How can a small helical protein grip a surface that mixes greasy rings with negative charge? This site on a thioredoxin-like protein from Spirochaetales presents two tryptophans on loops, along with a partly helical stretch where leucines and a tyrosine lie among acidic side chains. A binder has to cover the nonpolar groups while leaving the carboxylates with water or polar partners.

Target sequence: MIRKITEAEARYAMAHGEFAPELRNSAPAVAIILTQSWCPQWRFMKAYLPQVDASLNADEKAGQTHIYYLEYDLEDWYEEFLPFKENTFQNWDVPYVRYYHQGRLTGESNFIADKGFIAALQRS

Starting minibinder, 64 residues: QNYDLDELTYKGFLILLNDYWKTGEVTEEELDEIEREIEKEVKSPKWKKVAKIRVERVKEKIRQ

This is the structural model for those sequences.
Amino acid sequence: MIRKITEAEARYAMAHGEFAPELRNSAPAVAIILTQSWCPQWRFMKAYLPQVDASLNADEKAGQTHIYYLEYDLEDWYEEFLPFKENTFQNWDVPYVRYYHQGRLTGESNFIADKGFIAALQRS
Amino acid sequence: QNYDLDELTYKGFLILLNDYWKTGEVTEEELDEIEREIEKEVKSPKWKKVAKIRVERVKEKIRQ
Repeated sequence: MIRKITEAEARYAMAHGEFAPELRNSAPAVAIILTQSWCPQWRFMKAYLPQVDASLNADEKAGQTHIYYLEYDLEDWYEEFLPFKENTFQNWDVPYVRYYHQGRLTGESNFIADKGFIAALQRS
Repeated sequence: QNYDLDELTYKGFLILLNDYWKTGEVTEEELDEIEREIEKEVKSPKWKKVAKIRVERVKEKIRQ
């Protein structure tokens, strides 16, 4: 499943220093992609994500994977989110990906190709 | 509907600034010039603000 992060979900993270447990636990494996709309590396990822989502979720016995994204430069609260992403998550690059398993952060990346993205989400 | 030229201008500046962010191959004088071009060419206050913040981030990186 791929969907956009909501304003409420982003504001929870800004207030608490991390995305809500309900989001991080929404599936056994979760990726949260924090990016900006202009970024060519994000556009490359955006192009492969539908196929990767289908592949990761084709095997029901392996559990489900959820992929969330936010193009935070498009939001009216960009000036609140950017310092949070940079100072709390300590990442100044675009895109930035957080990988969660069973609600716990297990990895981070910036730009990553489809095979690396799959590998990060298939770790148990 | 109508093509948003202001958004395309914004994206062009951000792609350029991201290249400088990754390489560090830019001077503060060049970044000051880019900031002046952003002020001149980007019309939306929102897009102008986002781009200017990225200029500052690149400056901070090259000062390190």

Every structure and binding change described here is a computational prediction, and none is an experimental observation.

At the start, the binder's helix 1 gathers around target Trp38 and extends to target Trp92, while its helix 3 runs along the acidic stretch from target Leu74 to Glu86. Each mutant carries one substitution in the binder and is compared with the best design so far, initially the starting sequence.

Does the binder bind the target better with W21F?

Prediction: No, far worse. Binder Trp21, on helix 1, rests against target Trp92, and the mutant cannot be placed reliably on the target. Phenylalanine is still aromatic, so the result suggests that this position needs something more from the indole, perhaps its broad face or its polar NH.

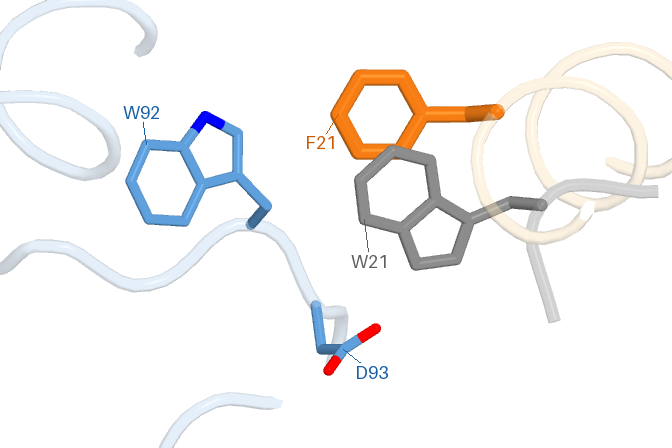
W21F beside target Trp92 and Asp93, with the old side chain in gray, the new one in orange and target residues in blue. These views use one predicted model apiece and draw its polar contacts as dashes; some don't hold up in repeat predictions, and the text doesn't count them.

Is the I15F mutant a gain, a loss or neutral for binding?

Prediction: A loss. Binder Ile15, also on helix 1, sits against target Pro40. With phenylalanine the arrangement of the complex is uncertain, leaving no new contacts to inspect. A rigid ring may be too bulky for the space beside the proline.

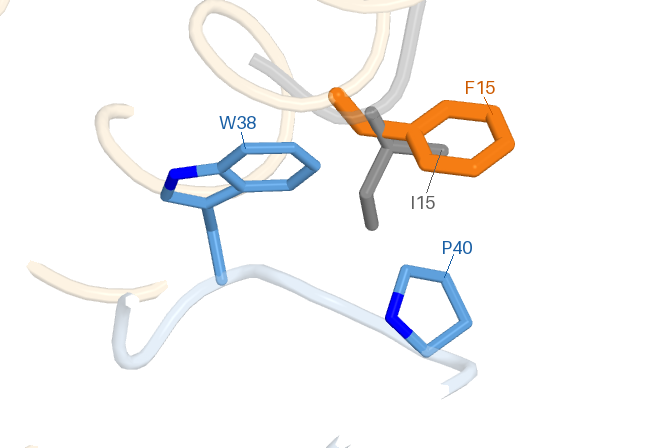
I15F with target Trp38 and Pro40.

How does L14V affect the thermodynamic favorability of binding?

Prediction: It goes down sharply. Binder Leu14 is among the helix 1 residues covering target Trp38, and no dependable binding geometry emerges with valine. Being shorter and branched next to the backbone, valine probably reaches the indole poorly, and it is also less suited to a helix.

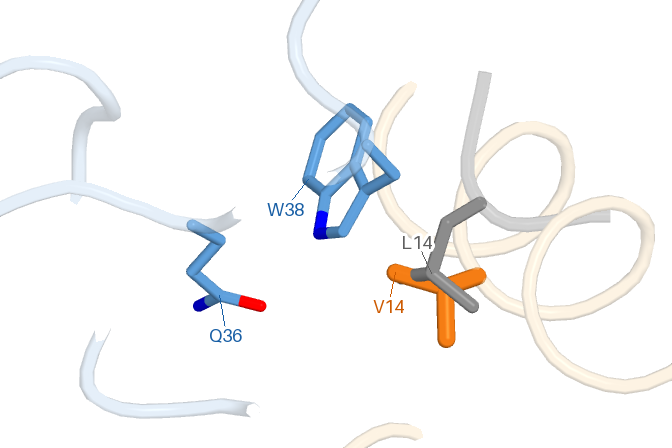
L14V with target Gln36 and Trp38.

Which way does affinity for the target move with R54I?

Prediction: Steeply downward. Binder Arg54, on helix 3, donates a hydrogen bond to the backbone of target Trp92. Isoleucine cannot make that bond, and its stiff, β-branched shape may fit badly here. The mutant's placement is too uncertain to tell these explanations apart.

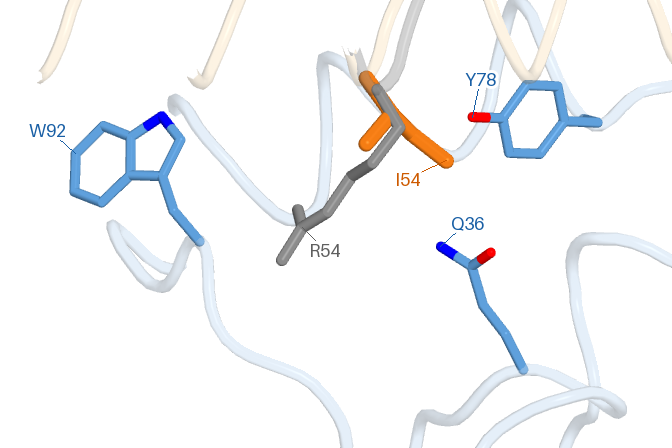
R54I laid onto the earlier design's pose, with target Gln36, Tyr78 and Trp92.

If W21L went into the binder, would the complex be more or less stable?

Prediction: Much less stable. The binder gives up the indole that meets target Trp92, and no well-defined complex results. Leucine is nonpolar but smaller and not flat, so hydrophobicity alone appears insufficient at this position.

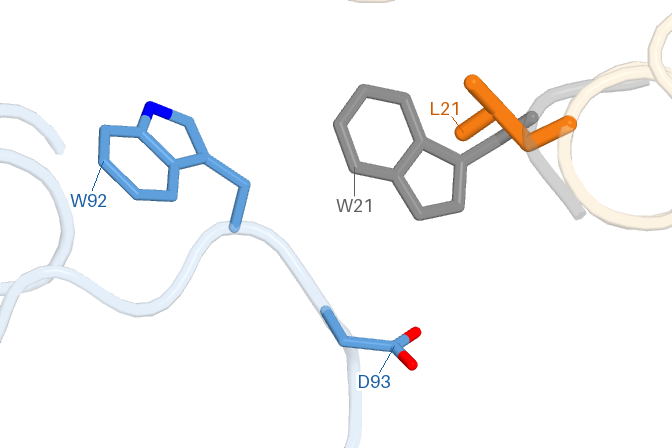
W21L with target Trp92 and Asp93.

Does W21Q make the binder hold the target better?

Prediction: No, worse. Glutamine replaces the ring lying against target Trp92 with a small polar amide, and again the docking is unresolved. The penalty is milder than with phenylalanine or leucine, a difference the contacts do not explain. The starting sequence remains the best design so far.

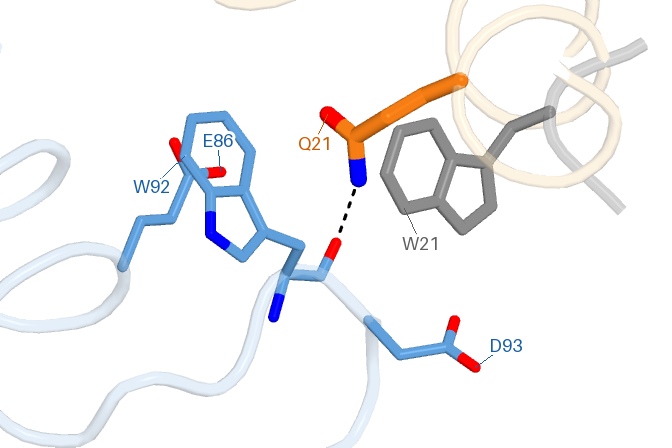
W21Q with target Glu86, Trp92 and Asp93.

For binding, does K11F count as a gain, a loss or neutral?

Prediction: A gain. Binder Lys11, on helix 1, lies against target Ser37 and Trp38, and phenylalanine meets the same pair. The likely benefit is a better chemical match, since a ring covers the indole without bringing a charge or a very flexible chain into the interface. K11F is carried forward.

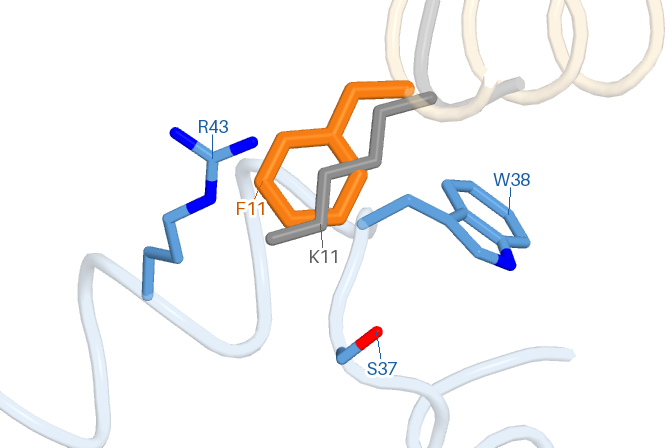
K11F with target Ser37, Trp38 and Arg43.

What happens to the favorability of binding with L14M?

Prediction: It goes up. Both leucine and methionine at this binder position contact target Trp38. Methionine is longer and unbranched, with a polarizable sulfur, and may settle more closely over the ring. That reading also fits the poor result with the shorter valine. L14M joins K11F in the best design so far.

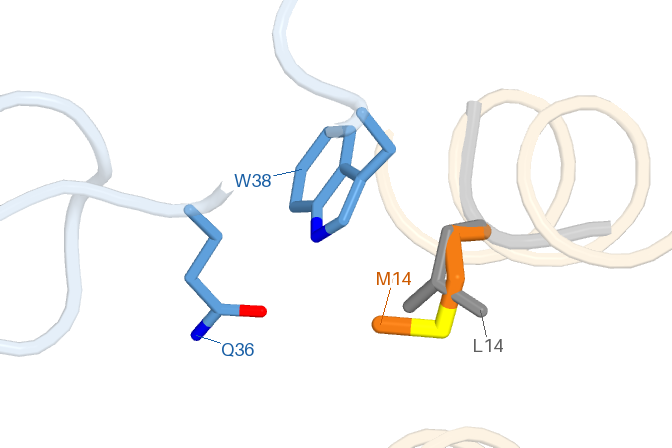
L14M with target Gln36 and Trp38.

In which direction does W47K move the affinity?

Prediction: Upward. By this point binder Trp47, on helix 3, only grazes target Leu74. Lysine makes no lasting contact with the target, and the neighboring binder Lys46 also stops leaning on that leucine. The contacts do not explain the gain, though a largely exposed position may suit lysine better than a big hydrophobic ring. W47K is kept.

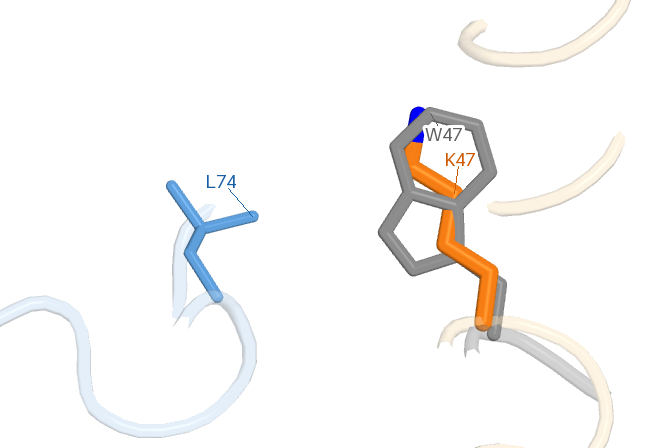
W47K with target Leu74.

Would the complex be more or less stable with R54L?

Prediction: About equally stable. Binder Arg54 now only brushes target Trp92, and leucine finds no consistent partner. Elsewhere, binder Ile15 gains contact with target Trp38 and binder Arg57 with target Leu82, while binder Lys49 loses its packing against target Glu79. These shifts may cancel out, and the substitution is not kept.

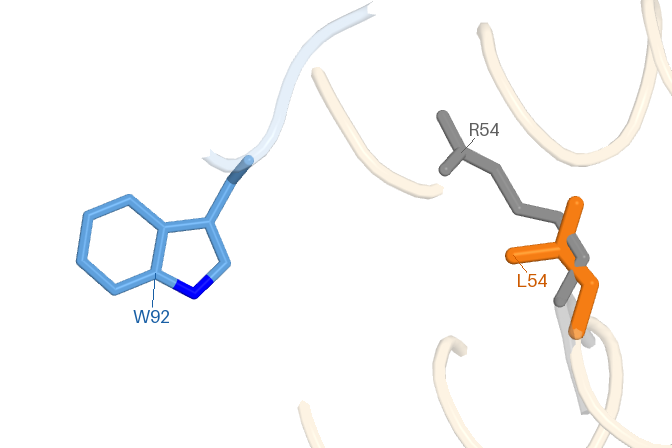
R54L with target Trp92.

Is the target bound better with R54Q in the binder?

Prediction: Yes, better. Glutamine trades a glancing contact with target Trp92 for one with target Tyr78. As with leucine, binder Ile15 picks up target Trp38 and binder Arg57 picks up target Leu82, but this time nothing is lost elsewhere. A compact polar residue may let its neighbors settle. Isoleucine was tested in a different background, so that comparison is less direct. R54Q is carried forward with K11F, L14M and W47K.

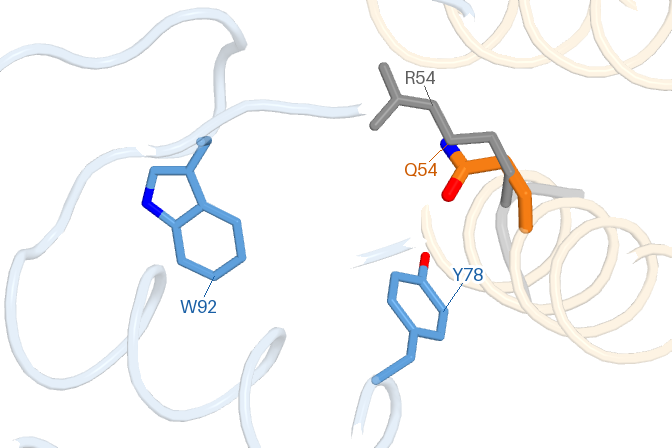
R54Q with target Tyr78 and Trp92.

Should Y10M be labelled a gain, a loss or neutral for binding?

Prediction: A large loss. Binder Tyr10, on helix 1, does two jobs, packing against target Trp38 and hydrogen bonding to target Asp73. Methionine sustains neither, and binder Ile15 loses touch with target Trp38 as well. A ring tipped with a hydroxyl seems well suited to linking the nonpolar and acidic parts of the site.

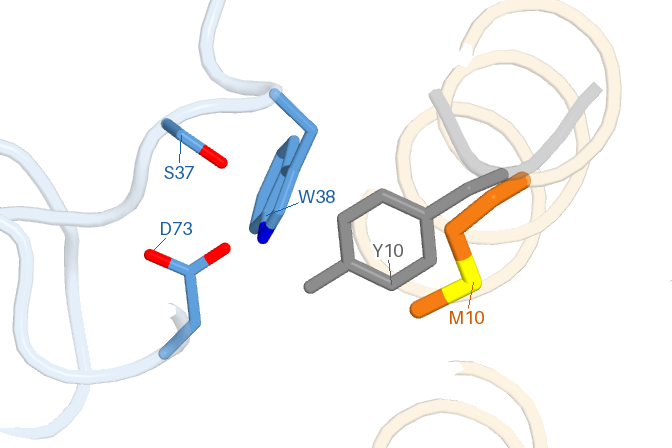
Y10M with target Ser37, Trp38 and Asp73.

How is the favorability of binding affected by K46R?

Prediction: It is essentially unaffected. Binder Lys46, on helix 3, forms a hydrogen bond to the backbone of target Leu74 and a salt bridge with target Asp76. Arginine keeps the bridge and exchanges the hydrogen bond for packing against target Glu75. The shared positive charge may be what counts, and lysine stays.

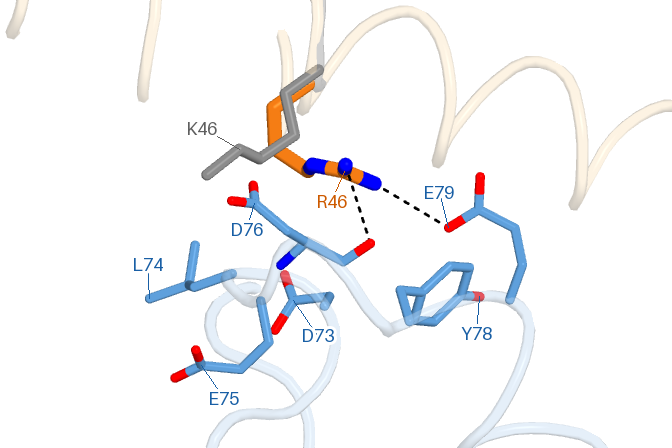
K46R with target Leu74, Glu75, Asp76 and nearby residues.

Where does the affinity go with I53V?

Prediction: Downward. Binder Ile53, on helix 3, lies against target Tyr78 and Glu79, and valine retains both partners. With one carbon fewer, it presumably fills the space less snugly, so the same neighbors need not mean the same quality of packing. Isoleucine is retained.

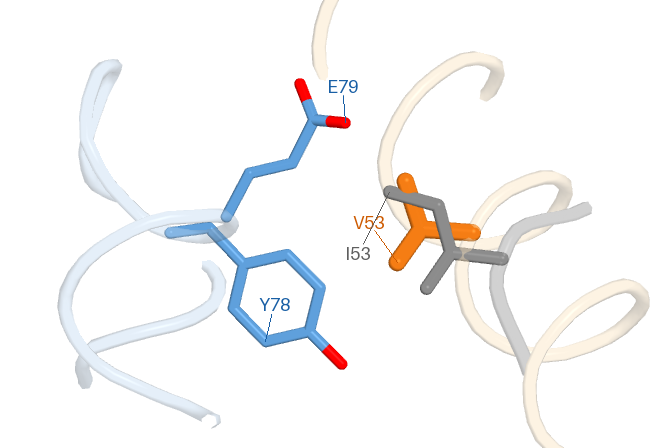
I53V with target Tyr78 and Glu79.

If the binder carried I15V, would the complex gain or lose stability?

Prediction: It would be about as stable. Binder Ile15 touches target Trp38 and Pro40, whereas valine reaches only the proline. Taken with the phenylalanine result, this suggests that a modest aliphatic group against the proline is enough. The best design so far keeps isoleucine.

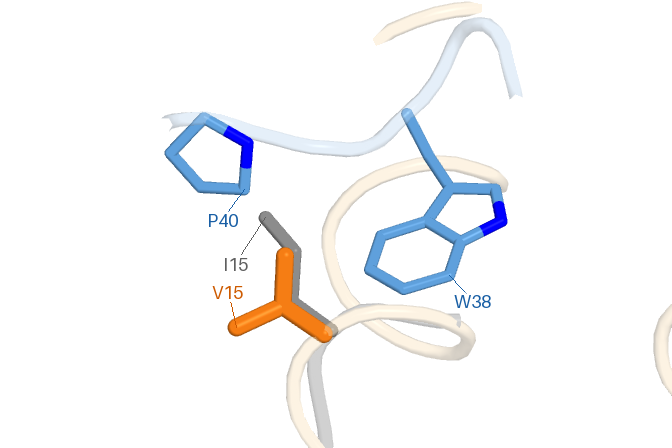
I15V with target Trp38 and Pro40.

Does the binder bind better with V50L?

Prediction: No, far worse. Binder Val50, on helix 3, nestles against target Asp73 and Tyr78, and leucine contacts the same two residues. The partners alone do not account for the drop. Plausibly the helix passes so close to the target here that a larger side chain strains the fit.

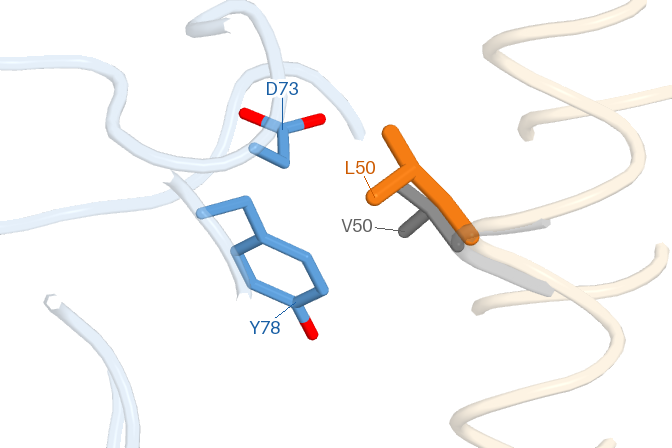
V50L with target Asp73 and Tyr78.

Is F11I a gain, a loss or neutral with respect to binding?

Prediction: Neutral. Binder Phe11 covers target Ser37 and Trp38. Isoleucine keeps only the tryptophan contact, while a salt bridge appears between binder Glu7 and target Arg43. A nonpolar side chain seems to serve here without being aromatic, although the new bridge could be offsetting a loss. Phenylalanine stays.

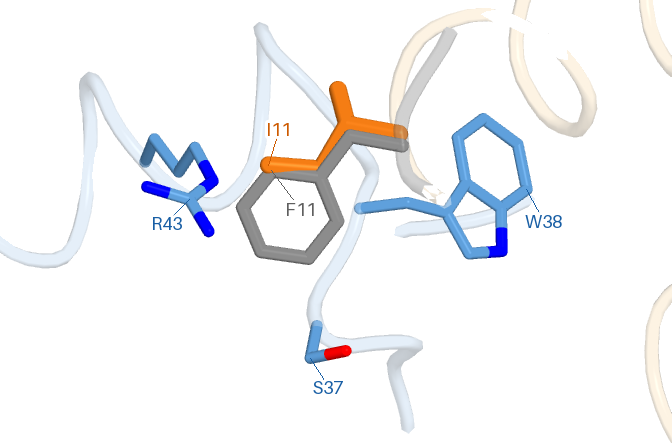
F11I with target Ser37, Trp38 and Arg43.

What does R57H do to the thermodynamic favorability of binding?

Prediction: It leaves it about the same. Binder Arg57, on helix 3, rests on target Leu82 and forms a salt bridge with target Glu86. Histidine keeps the packing and hydrogen bonds to the glutamate. Binder Lys46 gains packing against target Glu75 and Asp76, and binder Gln54 gains a hydrogen bond to target Tyr78. In exchange, binder Tyr10 and Ile15 lose their packing on target Trp38 and Pro40 respectively, and binder Lys49 loses its salt bridge with target Glu79. The changes appear to balance, and arginine is retained.

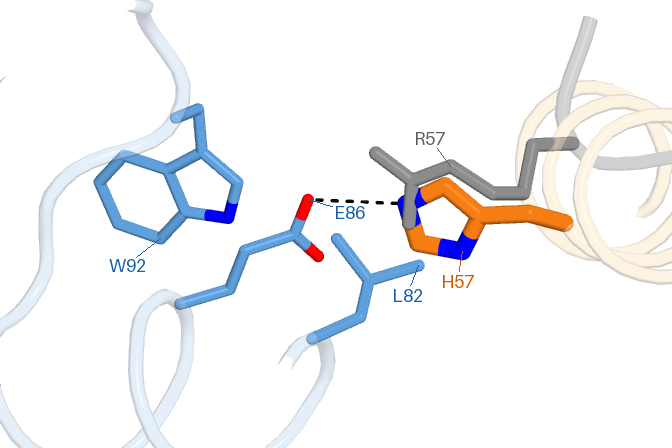
R57H with target Leu82, Glu86 and Trp92.

Would V50R make the complex more or less stable?

Prediction: Much less stable. Arginine preserves valine's contacts with target Asp73 and Tyr78 and adds hydrogen bonds to the backbone of target Asp73 and Glu75. As with leucine, crowding is a plausible cause, perhaps compounded by the cost of stripping water from a charged group. Extra hydrogen bonds need not repay a poor fit.

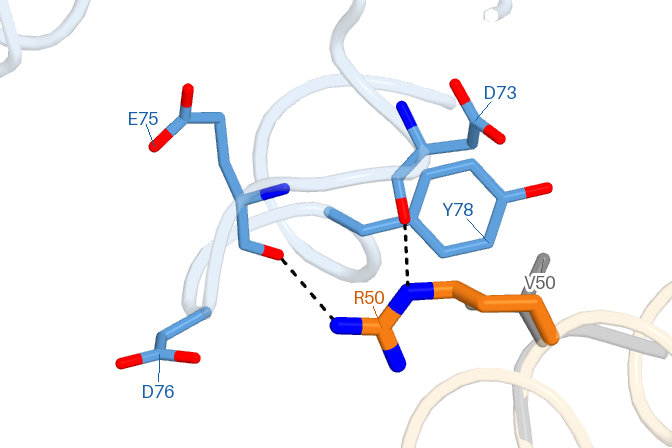
V50R with target Asp73, Glu75, Asp76 and Tyr78.

The best design overall combines K11F, L14M, W47K and R54Q. It is predicted to bind far better than the starting sequence, and its interface is modelled with confidence.

Final sequence: QNYDLDELTYFGFMILLNDYWKTGEVTEEELDEIEREIEKEVKSPKKKKVAKIQVERVKEKIRQ

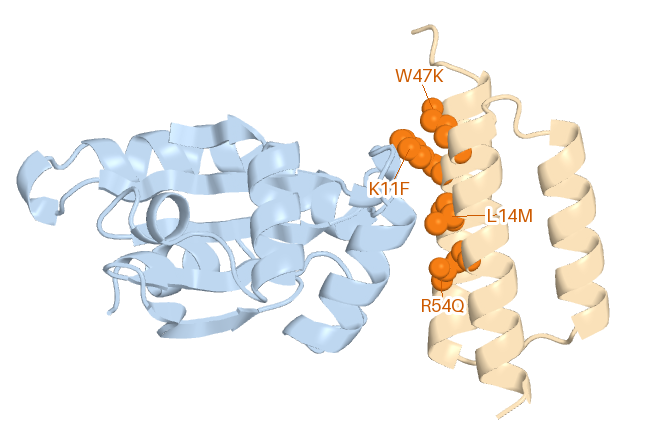
The whole final complex, with the target in pale blue, the binder in pale orange and side chains that differ from the start as orange spheres.

Against this target, the predictions favor a binder whose helix 1 surrounds target Trp38 with mostly nonpolar side chains. That means tyrosine at binder position 10, which also bonds to target Asp73, phenylalanine or isoleucine at 11, methionine at 14, and isoleucine or valine at 15. Binder Trp21, against target Trp92, is preferred to every replacement tried. Binder Asn18 on target Trp38 and binder Lys22 paired with target Asp93 complete this face, though neither is varied.

On the binder's helix 3, the predictions favor closely sized Val50 and Ile53 against target Tyr78. Around them, binder Lys46, Lys49 and Arg57 pair with target Asp76, Glu79 and Glu86, with arginine tolerated at 46 and histidine at 57. Binder positions 47 and 54 have little direct contact and do best, among the residues tried, with lysine and glutamine. The predictions argue against adding bulk at 15 or 50, shortening 14 or 53, giving up Tyr10 or Trp21 and, at least in the starting background, placing isoleucine at 54.